Designing a minibinder against a Thiohalomonas denitrificans thioredoxin

The target is a thiol-disulfide isomerase or thioredoxin from Thiohalomonas denitrificans.

Target sequence: MKDMILRSASLVFLSLFFATAAPAASAPDAVWSVEGGELRLEQLRGKVVYLDFWASWCAPCRKSFPFMNELQTRYGEQGLVVVAVNLDKDRKLVEQFLAKYPAQFTVAYDPKGETAERFGLKGMPSSYLIDRDGEIRLSHVGFRDEDSRELEAGIRNVLEH

Starting binder: MSERAEKFKKELYRELTKILGAGVRLKLVELPKPDSYRLYVNYIRPKNFAEIGSIIQRIAQKYDLDVEAEMRSVDDNGRPLPGDRI

Computed backbone of the complex, before any changes:
């Protein structure tokens, strides 16, 4: 009777939540306003891009900013470019957020949400790891503190290959 | 929860159901700072994030509340989708 036991069951399902290895898909074309001009995603070919969609009202987005600063600092010389695409319509809200959570990476603006729609976001925040050829190698929805280890491992893998 | 927060929640529900459908659920949790809340938005078909964010902020401003939000995708039974853990 007790033998059926092992209650181990709850841990088994963690392996089922990773992204399947979908065929690599090209990232959609995108052009954003940035401080000082425009950023065209096509111009980042040859770099590995960590692309993040965020907004000032988004509570989990505050947790991802320190992580993205660390990524840019740690991997920038290896060809990582962190781009955080903002969805707020009011730039004052962005300025207030950035005063509290400074960015050491590129902040881009998508106030109409057009590029967010082209990427097909499933939640906020959403992030995409884009390789040097412009192919999406990983996507992630949300951000919790425990996500950073897996995301960083994925980034290192794409940087090396 | 204050009268202003109740009015915020009712008005937001009306506006968001126009975009997200009747399956949307809202939960408003009071934060330690005065007039500050965390909003949870649960919905089945995630889209229009810029518009939804604009609506949340506009109605929060109307009722003089400081609102931050977390948006979660759920299945037809209201359960979190894979990868949407809080």
């Amino acid at each position: 009777m007790k033998d059926m036991i092992l209650r181990s069951a709850s841990l088994v399902f963690l392996s089922l939540f990773f992204a399947t290895a979908a065929p690599a898909a090209s990232a959609p074309d995108a052009v954003w306003s940035v401080e000082g001009g425009e950023l065209r995603l096509e111009q980042l070919r040859g770099k590995v891009v960590y692309l993040d969609f965020w907004a000032s009202w988004c509570a989990p987005c505050r947790k991802s900013f320190p992580f993205m600063n660390e990524l840019q600092t740690r991997y920038g010389e290896q060809g990582l470019v962190v781009v955080a695409v903002n969805l707020d319509k009011d730039r004052k809200l962005v300025e207030q957020f950035l005063a509290k959570y400074p960015a050491q990476f590129t902040v881009a603006y998508d106030p109409k949400g057009e590029t967010a729609e082209r990427f097909g976001l499933k939640g906020m925040p959403s992030s995409y790891l884009i390789d040097r050829d412009g192919e999406i190698r990983l996507s992630h929805v949300g951000f919790r503190d425990e996500d950073s280890r897996e995301l960083e491992a994925g980034i290192r893998n794409v940087l090396e290959h | 929860m204050s009268e202003r927060a109740e009015k915020f929640k009712k008005e937001l529900y009306r506006e968001l159901t126009k975009i997200l459908g009747a399956g949307v659920r809202l939960k408003l949790v009071e934060l330690p700072k005065p007039d500050s809340y965390r909003l949870y938005v649960n919905y089945i078909r995630p889209k229009n994030f810029a518009e939804i964010g604009s609506i949340i902020q506009r109605i929060a401003q109307k009722y003089d509340l400081d609102v931050e939000a977390e948006m979660r995708s759920v299945d037809d039974n209201g359960r979190p989708l894979p990868g949407d853990r809080i």

Every complex here is modelled, so structures and binding outcomes alike are predictions, not measurements.

Q: What do the binder mutations P46F, M71V and R85E do together?

A: Computed binding stays about level. In a binder loop, Pro46 packs against target Lys122, whereas Phe46 only grazes target Leu121. On the third strand, Val71 keeps methionine's contact with target Trp57 and adds a backbone hydrogen bond to target Met124. Loop residue Glu85 hardly engages. Loss and gain may cancel, and the start remains the incumbent, the best design so far.

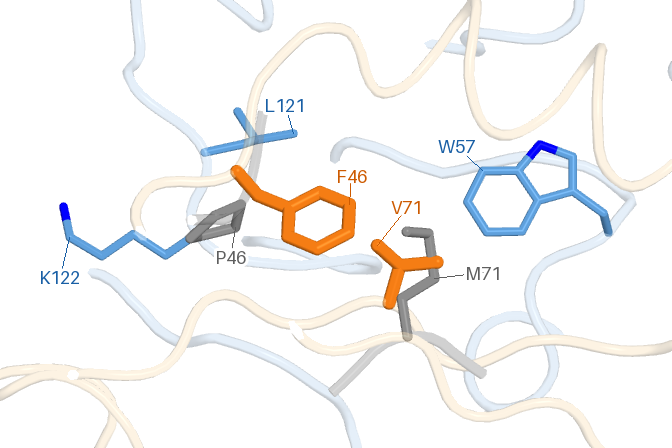
M71V and P46F near target Trp57, Leu121 and Lys122, with old side chains gray, new ones orange and target residues blue. Each close-up shows one of several predicted models, with close polar atoms joined by dashes; the text counts only contacts that most of the models share.

Q: What happens with E70R, on the third strand?

A: Computed binding goes down. Both side chains lie against target Pro60, but arginine brings positive charge near target Lys63, a likely repulsion. Glu70 stays.

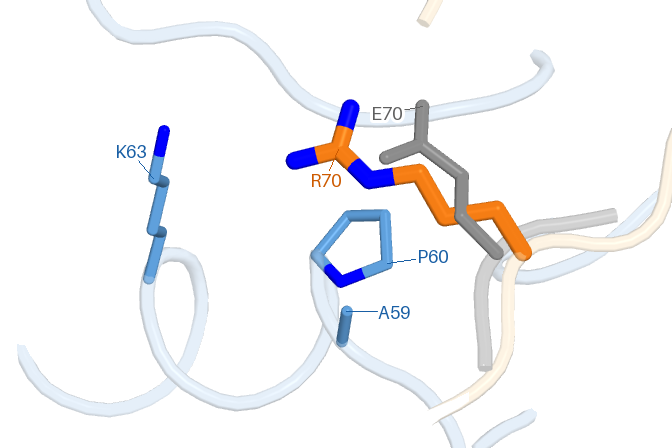
E70R near target Ala59, Pro60 and Lys63.

Q: How does a variant with A50L, L81I and P82R fare?

A: It outperforms in silico and becomes the incumbent. On the second helix, Leu50 packs against target Leu87, which alanine only brushed. In the tail loop, Ile81 makes no lasting contact and Arg82 sits near the like-charged target Arg144. The pose also shifts, so no single mutation earns the credit.

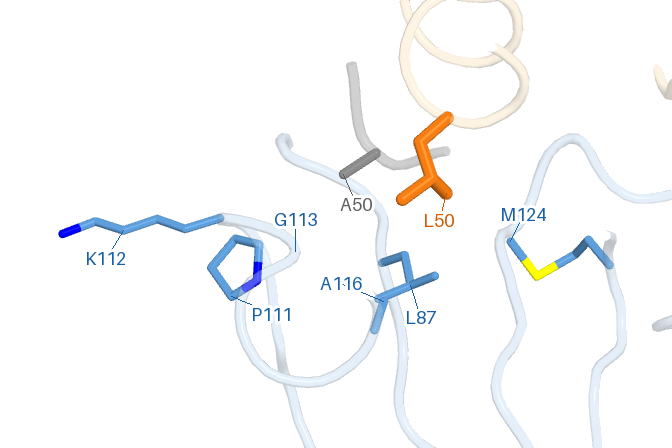
A50L among target Leu87, Pro111, Gly113 and Met124.

Q: What about R38Y, Q57L and G83S?

A: The variant is predicted to bind far more weakly and is dropped. Tyr38, on the second strand, still meets target Ala59, and Ser83 in the tail gains a hydrogen bond to target His140. On the second helix, Leu57 cannot make glutamine's hydrogen bonds to target Ser56 and Asp88, which may contribute to the fall.

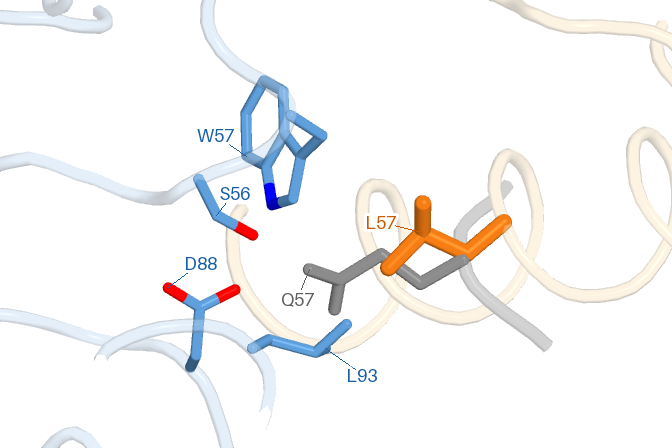
Q57L near target Ser56, Trp57, Asp88 and Leu93.

Q: How do S54A, A69L and M71L compare with the incumbent?

A: They underperform badly in silico and are discarded. Helix residue 54 loses its faint touch on target Lys89, while both strand leucines pack against target Trp57. Leu69 keeps the backbone hydrogen bonds to target Trp57 and Ala59, but the pose shifts and binder Arg38 leaves target Ala59. Extra bulk at 69 may be displacing the binder.

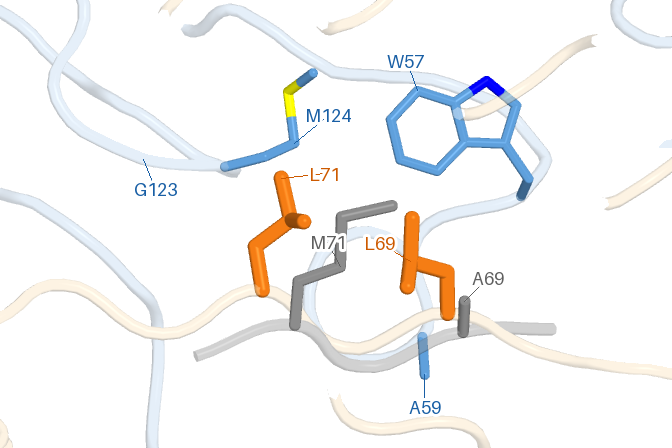
A69L and M71L near target Trp57, Ala59 and Met124.

Q: What does F49M do on the second helix?

A: Computed binding goes up, and Met49 joins the incumbent. Like phenylalanine, it packs against target Leu121, Gly123 and Met124, but it trades target Lys122 for Trp57. Binder Ser73 also regains a hydrogen bond to the target Lys122 backbone. A flexible chain probably fits this patch better than a rigid ring.

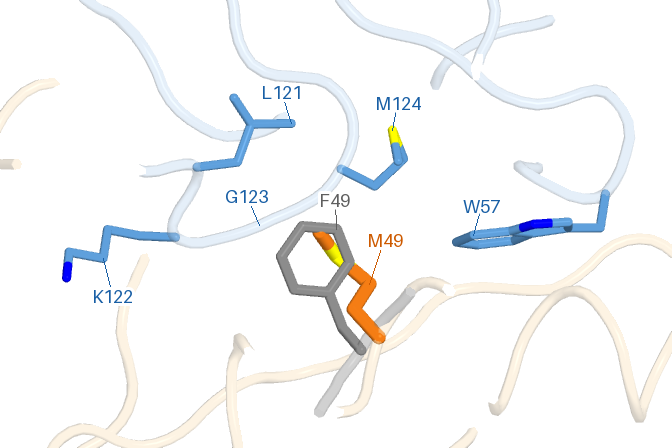
F49M beside target Trp57 and Leu121 through Met124.

Q: What does M71V do on its own?

A: Predicted binding weakens, so Met71 stays. Valine again touches target Trp57 and bonds to the target Met124 backbone. However, the pose shifts, and binder Asp66 loses a salt bridge to target Lys100. New backbone bonds need not mean a better overall fit.

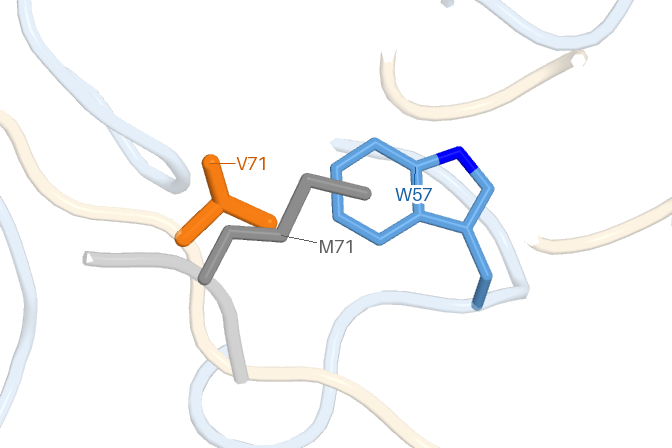
M71V beside target Trp57.

Q: How does the combination D66Q, M71Y and D84N fare?

A: Computed binding falls steeply, and the incumbent stands. On the third strand, neutral Gln66 forfeits aspartate's salt bridges to target Arg62 and Lys100, a plausible cost. Tyr71 still meets target Trp57, but binder Met49 no longer does. In the tail, Asn84 gains a backbone bond to target Ser139.

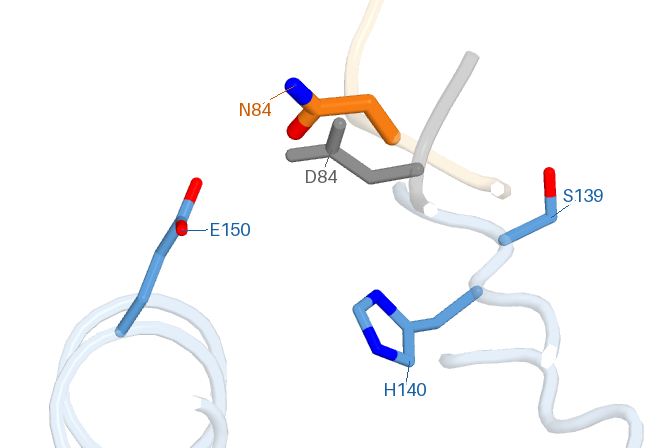
D84N near target Ser139, His140 and Glu150.

Q: What follows from N42D, P46G and R82P?

A: Much weaker binding is predicted, and none is kept. Position 42, on the second strand, has no steady contact either way. Gly46 gives up proline's packing on target Lys122, Pro82 gives up arginine's on target Arg144, and the pose moves. Both loops seem to lose their hold.

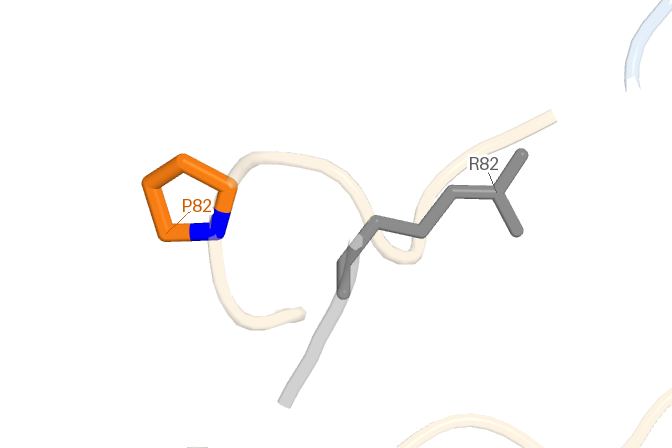
R82P, with the old binder laid onto the new pose and no target residue close enough to draw.

Q: What about K7E, M49F and R82P?

A: This variant underperforms in silico and is set aside. Position 7, on the first helix, stays off the interface. Phe49 gives up target Trp57, undoing an earlier improvement, and Pro82 again leaves target Arg144.

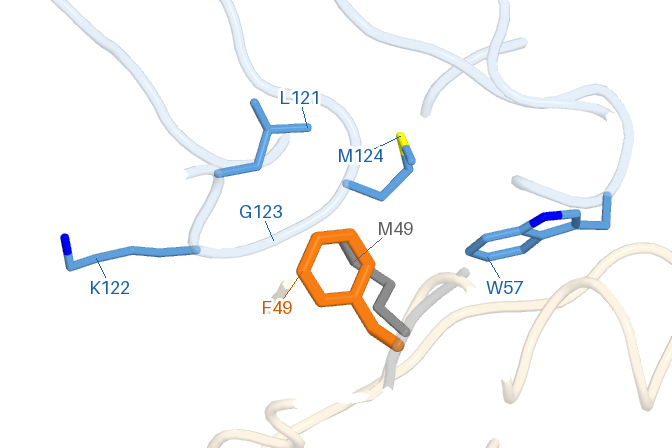
M49F beside target Trp57 and Leu121 through Met124.

Q: What does A69K do on the third strand?

A: Computed binding drops sharply, and Ala69 stays. Alanine's backbone bonds to target Trp57 and Ala59, whereas the lysine variant yields no reliable pose. Its contacts cannot be read, but a long, charged chain may not fit where the backbones meet.

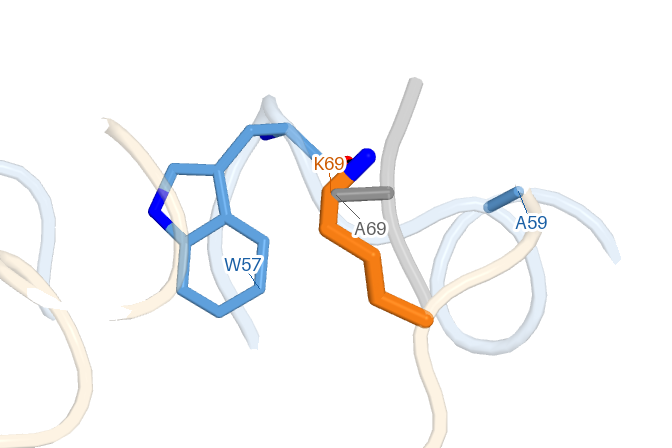
A69K near target Trp57 and Ala59.

Q: How do R38E, E68S and D84K fare?

A: The variant is predicted to bind more tightly and takes over as incumbent. Glu38 keeps the contact with target Ala59. On the third strand, Ser68 still packs against target Ala59 and Arg62, though the salt bridge to Arg62 goes. Unlike aspartate, Lys84 packs on target Leu138 and pairs with target Glu150, while binder Arg85 bonds to target Ser139. A better anchored tail may explain the gain.

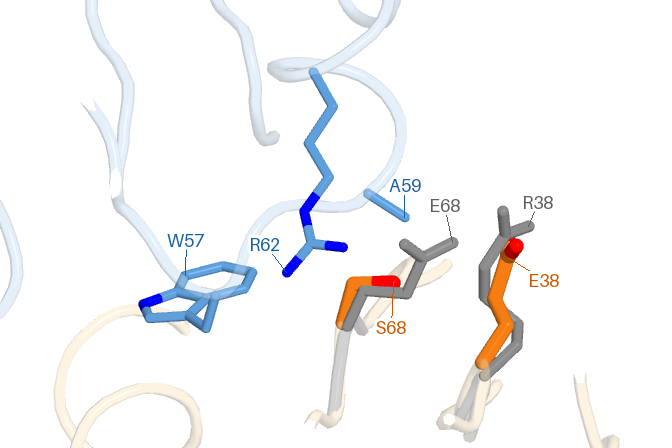
E68S and R38E near target Trp57, Ala59 and Arg62.

Q: What do Y13H, R25E and E70D change?

A: Computed binding holds steady, as does the incumbent. Positions 13 and 25, on the first helix and first strand, make no lasting target contact. Asp70 preserves both the negative charge and the packing on target Pro60.

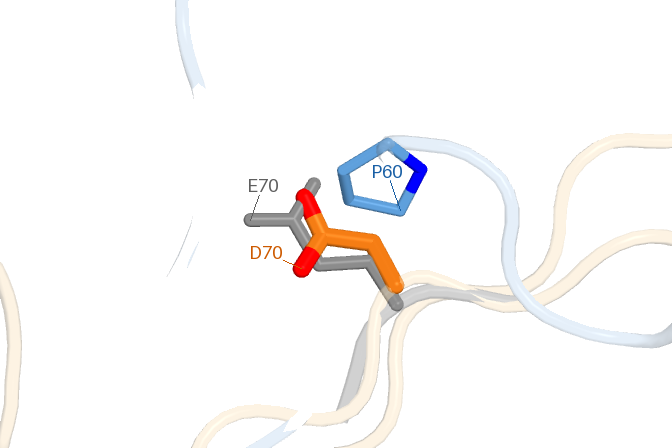
E70D beside target Pro60.

Q: What happens with P46A, S68E and R82K?

A: Computed binding goes down, and the variant is dropped. Ala46 still meets target Lys122, Lys82 grazes target Val141 as arginine did, and Glu68 restores its salt bridge to target Arg62. But binder Asp66 loses its bridges to target Arg62 and Lys100, and binder Met49 leaves target Trp57, perhaps outweighing that gain.

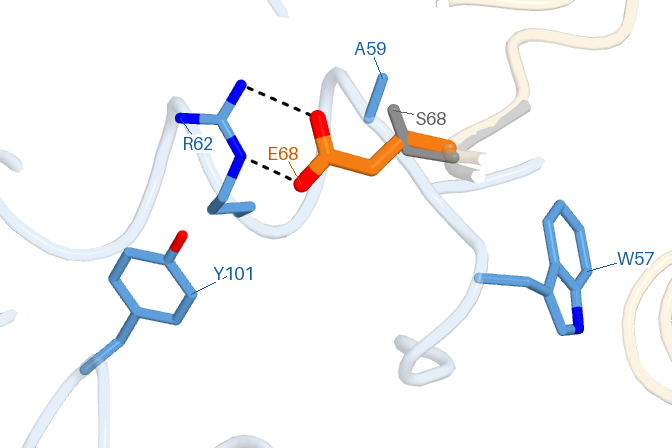
S68E near target Trp57, Ala59, Arg62 and Tyr101.

Q: How does a variant with Y43F, K47R and L50A compare?

A: It outperforms in silico, and all three are carried forward. Phe43, on the second strand, now brushes target Lys122 and Gly123, and loop residue Arg47 brushes target Glu117. Ala50 still reaches target Leu87, so leucine is not needed there. Binder Asn48 gains a backbone hydrogen bond to target Glu117 and binder Ser54 settles on target Lys89, suggesting a better seated helix, although Met49 leaves target Trp57.

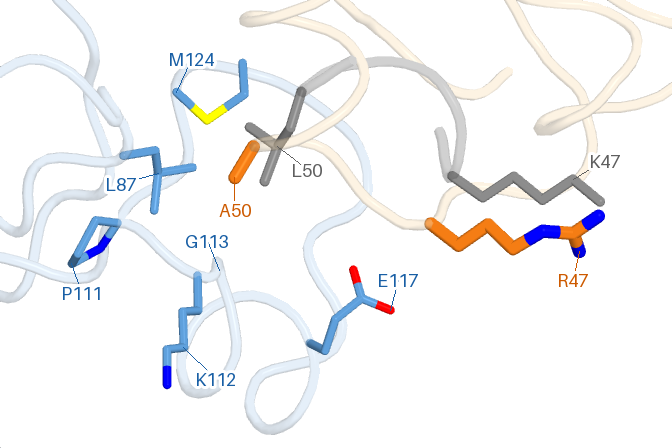
L50A and K47R near target Leu87, Lys112, Gly113 and Glu117.

Q: What about Q57L, A69G and R85Y?

A: Predicted binding is essentially unchanged, so the incumbent stays. Binder Gln57 has already lost its hydrogen bonds, which may be why leucine is now tolerated against target Trp57. Gly69 keeps the backbone bonds but not alanine's packing. Tyr85 holds target Leu138 but loses arginine's salt bridge to target Glu150, while binder Ile56 gains contact with target Trp57.

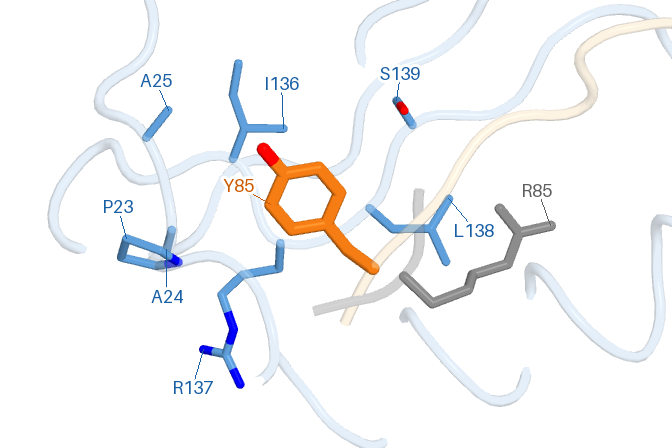
R85Y near target Ile136, Arg137, Leu138 and Ser139.

Q: How do P46E, Q57K and R85Y fare?

A: The variant is predicted to bind more weakly and is not kept. Glu46 adds a salt bridge to target Lys122, and Lys57 still packs on target Trp57. Tyr85 again forgoes target Glu150, and binder Asn48 swaps its bond to target Glu117 for one to target Lys112. Losing proline may unsettle that binder loop.

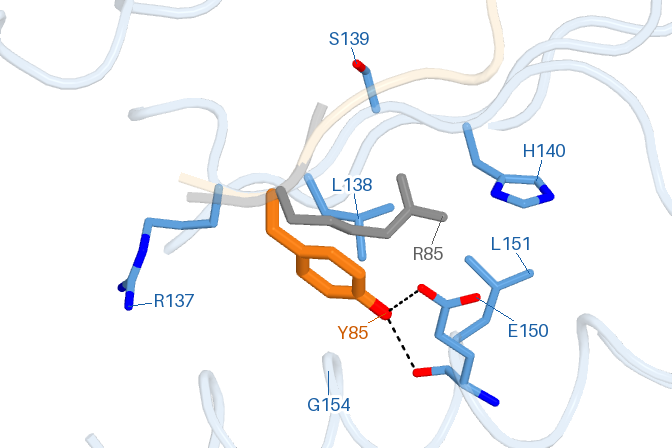
R85Y near target Leu138, Ser139, His140 and Glu150.

Q: What does A50I do on the second helix?

A: Computed binding falls a long way, and Ala50 stays. Isoleucine adds target Gly113 to the contact with target Leu87, but binder Asn48 loses target Glu117 and binder Ser54 loses target Lys89. Since leucine was tolerated earlier, branching close to the backbone may be what props the helix away.

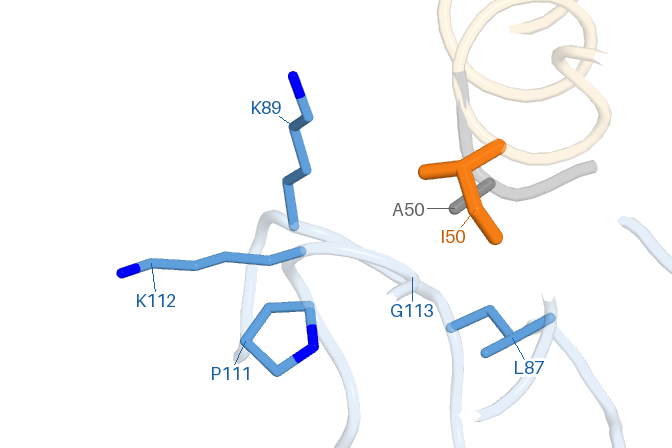
A50I among target Leu87, Lys89, Pro111 and Gly113.

The best design overall is the incumbent formed by Y43F, K47R and L50A. It has a confidently modelled interface and is predicted to bind far more tightly than the start, from which it differs by R38E, Y43F, K47R, F49M, E68S, L81I, P82R and D84K.

Final binder: MSERAEKFKKELYRELTKILGAGVRLKLVELPKPDSYELYVNFIRPRNMAEIGSIIQRIAQKYDLDVSAEMRSVDDNGRPIRGKRI

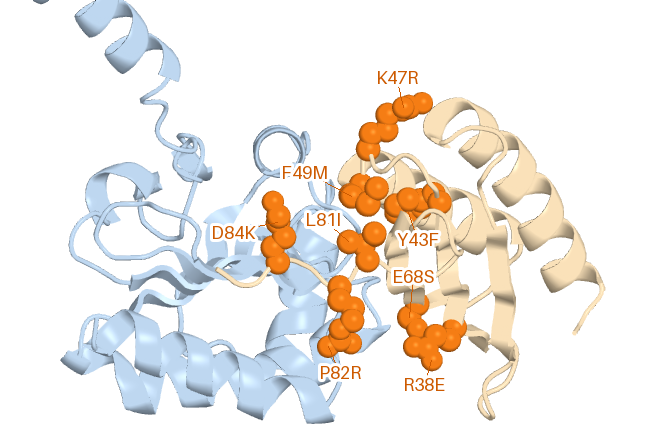
The whole final complex, with the target pale blue, the binder pale orange and side chains that differ from the start as orange spheres.

The predictions favor a third strand whose backbone bonds to target Trp57, Ala59, Lys122 and Met124 through binder positions 69, 71 and 73. They favor a small residue at 69, an acidic one at 70 and methionine at 71. On the second helix, they favor flexible, hydrophobic Met49 against target Leu121, Gly123 and Met124, and compact Ala50 against target Leu87. Less certainly, since these changed only alongside other positions, they favor Pro46 on target Lys122, Asp66, and a basic tail. That tail runs along target Arg137, Ser139 and Val141, with binder Arg82 and Arg85 pairing with target Asp147 and Glu150.

The clearest things to avoid are lysine at 69, isoleucine at 50, arginine at 70 and valine at 71. An added contact is predicted to be worth little if it costs the binder its fit elsewhere.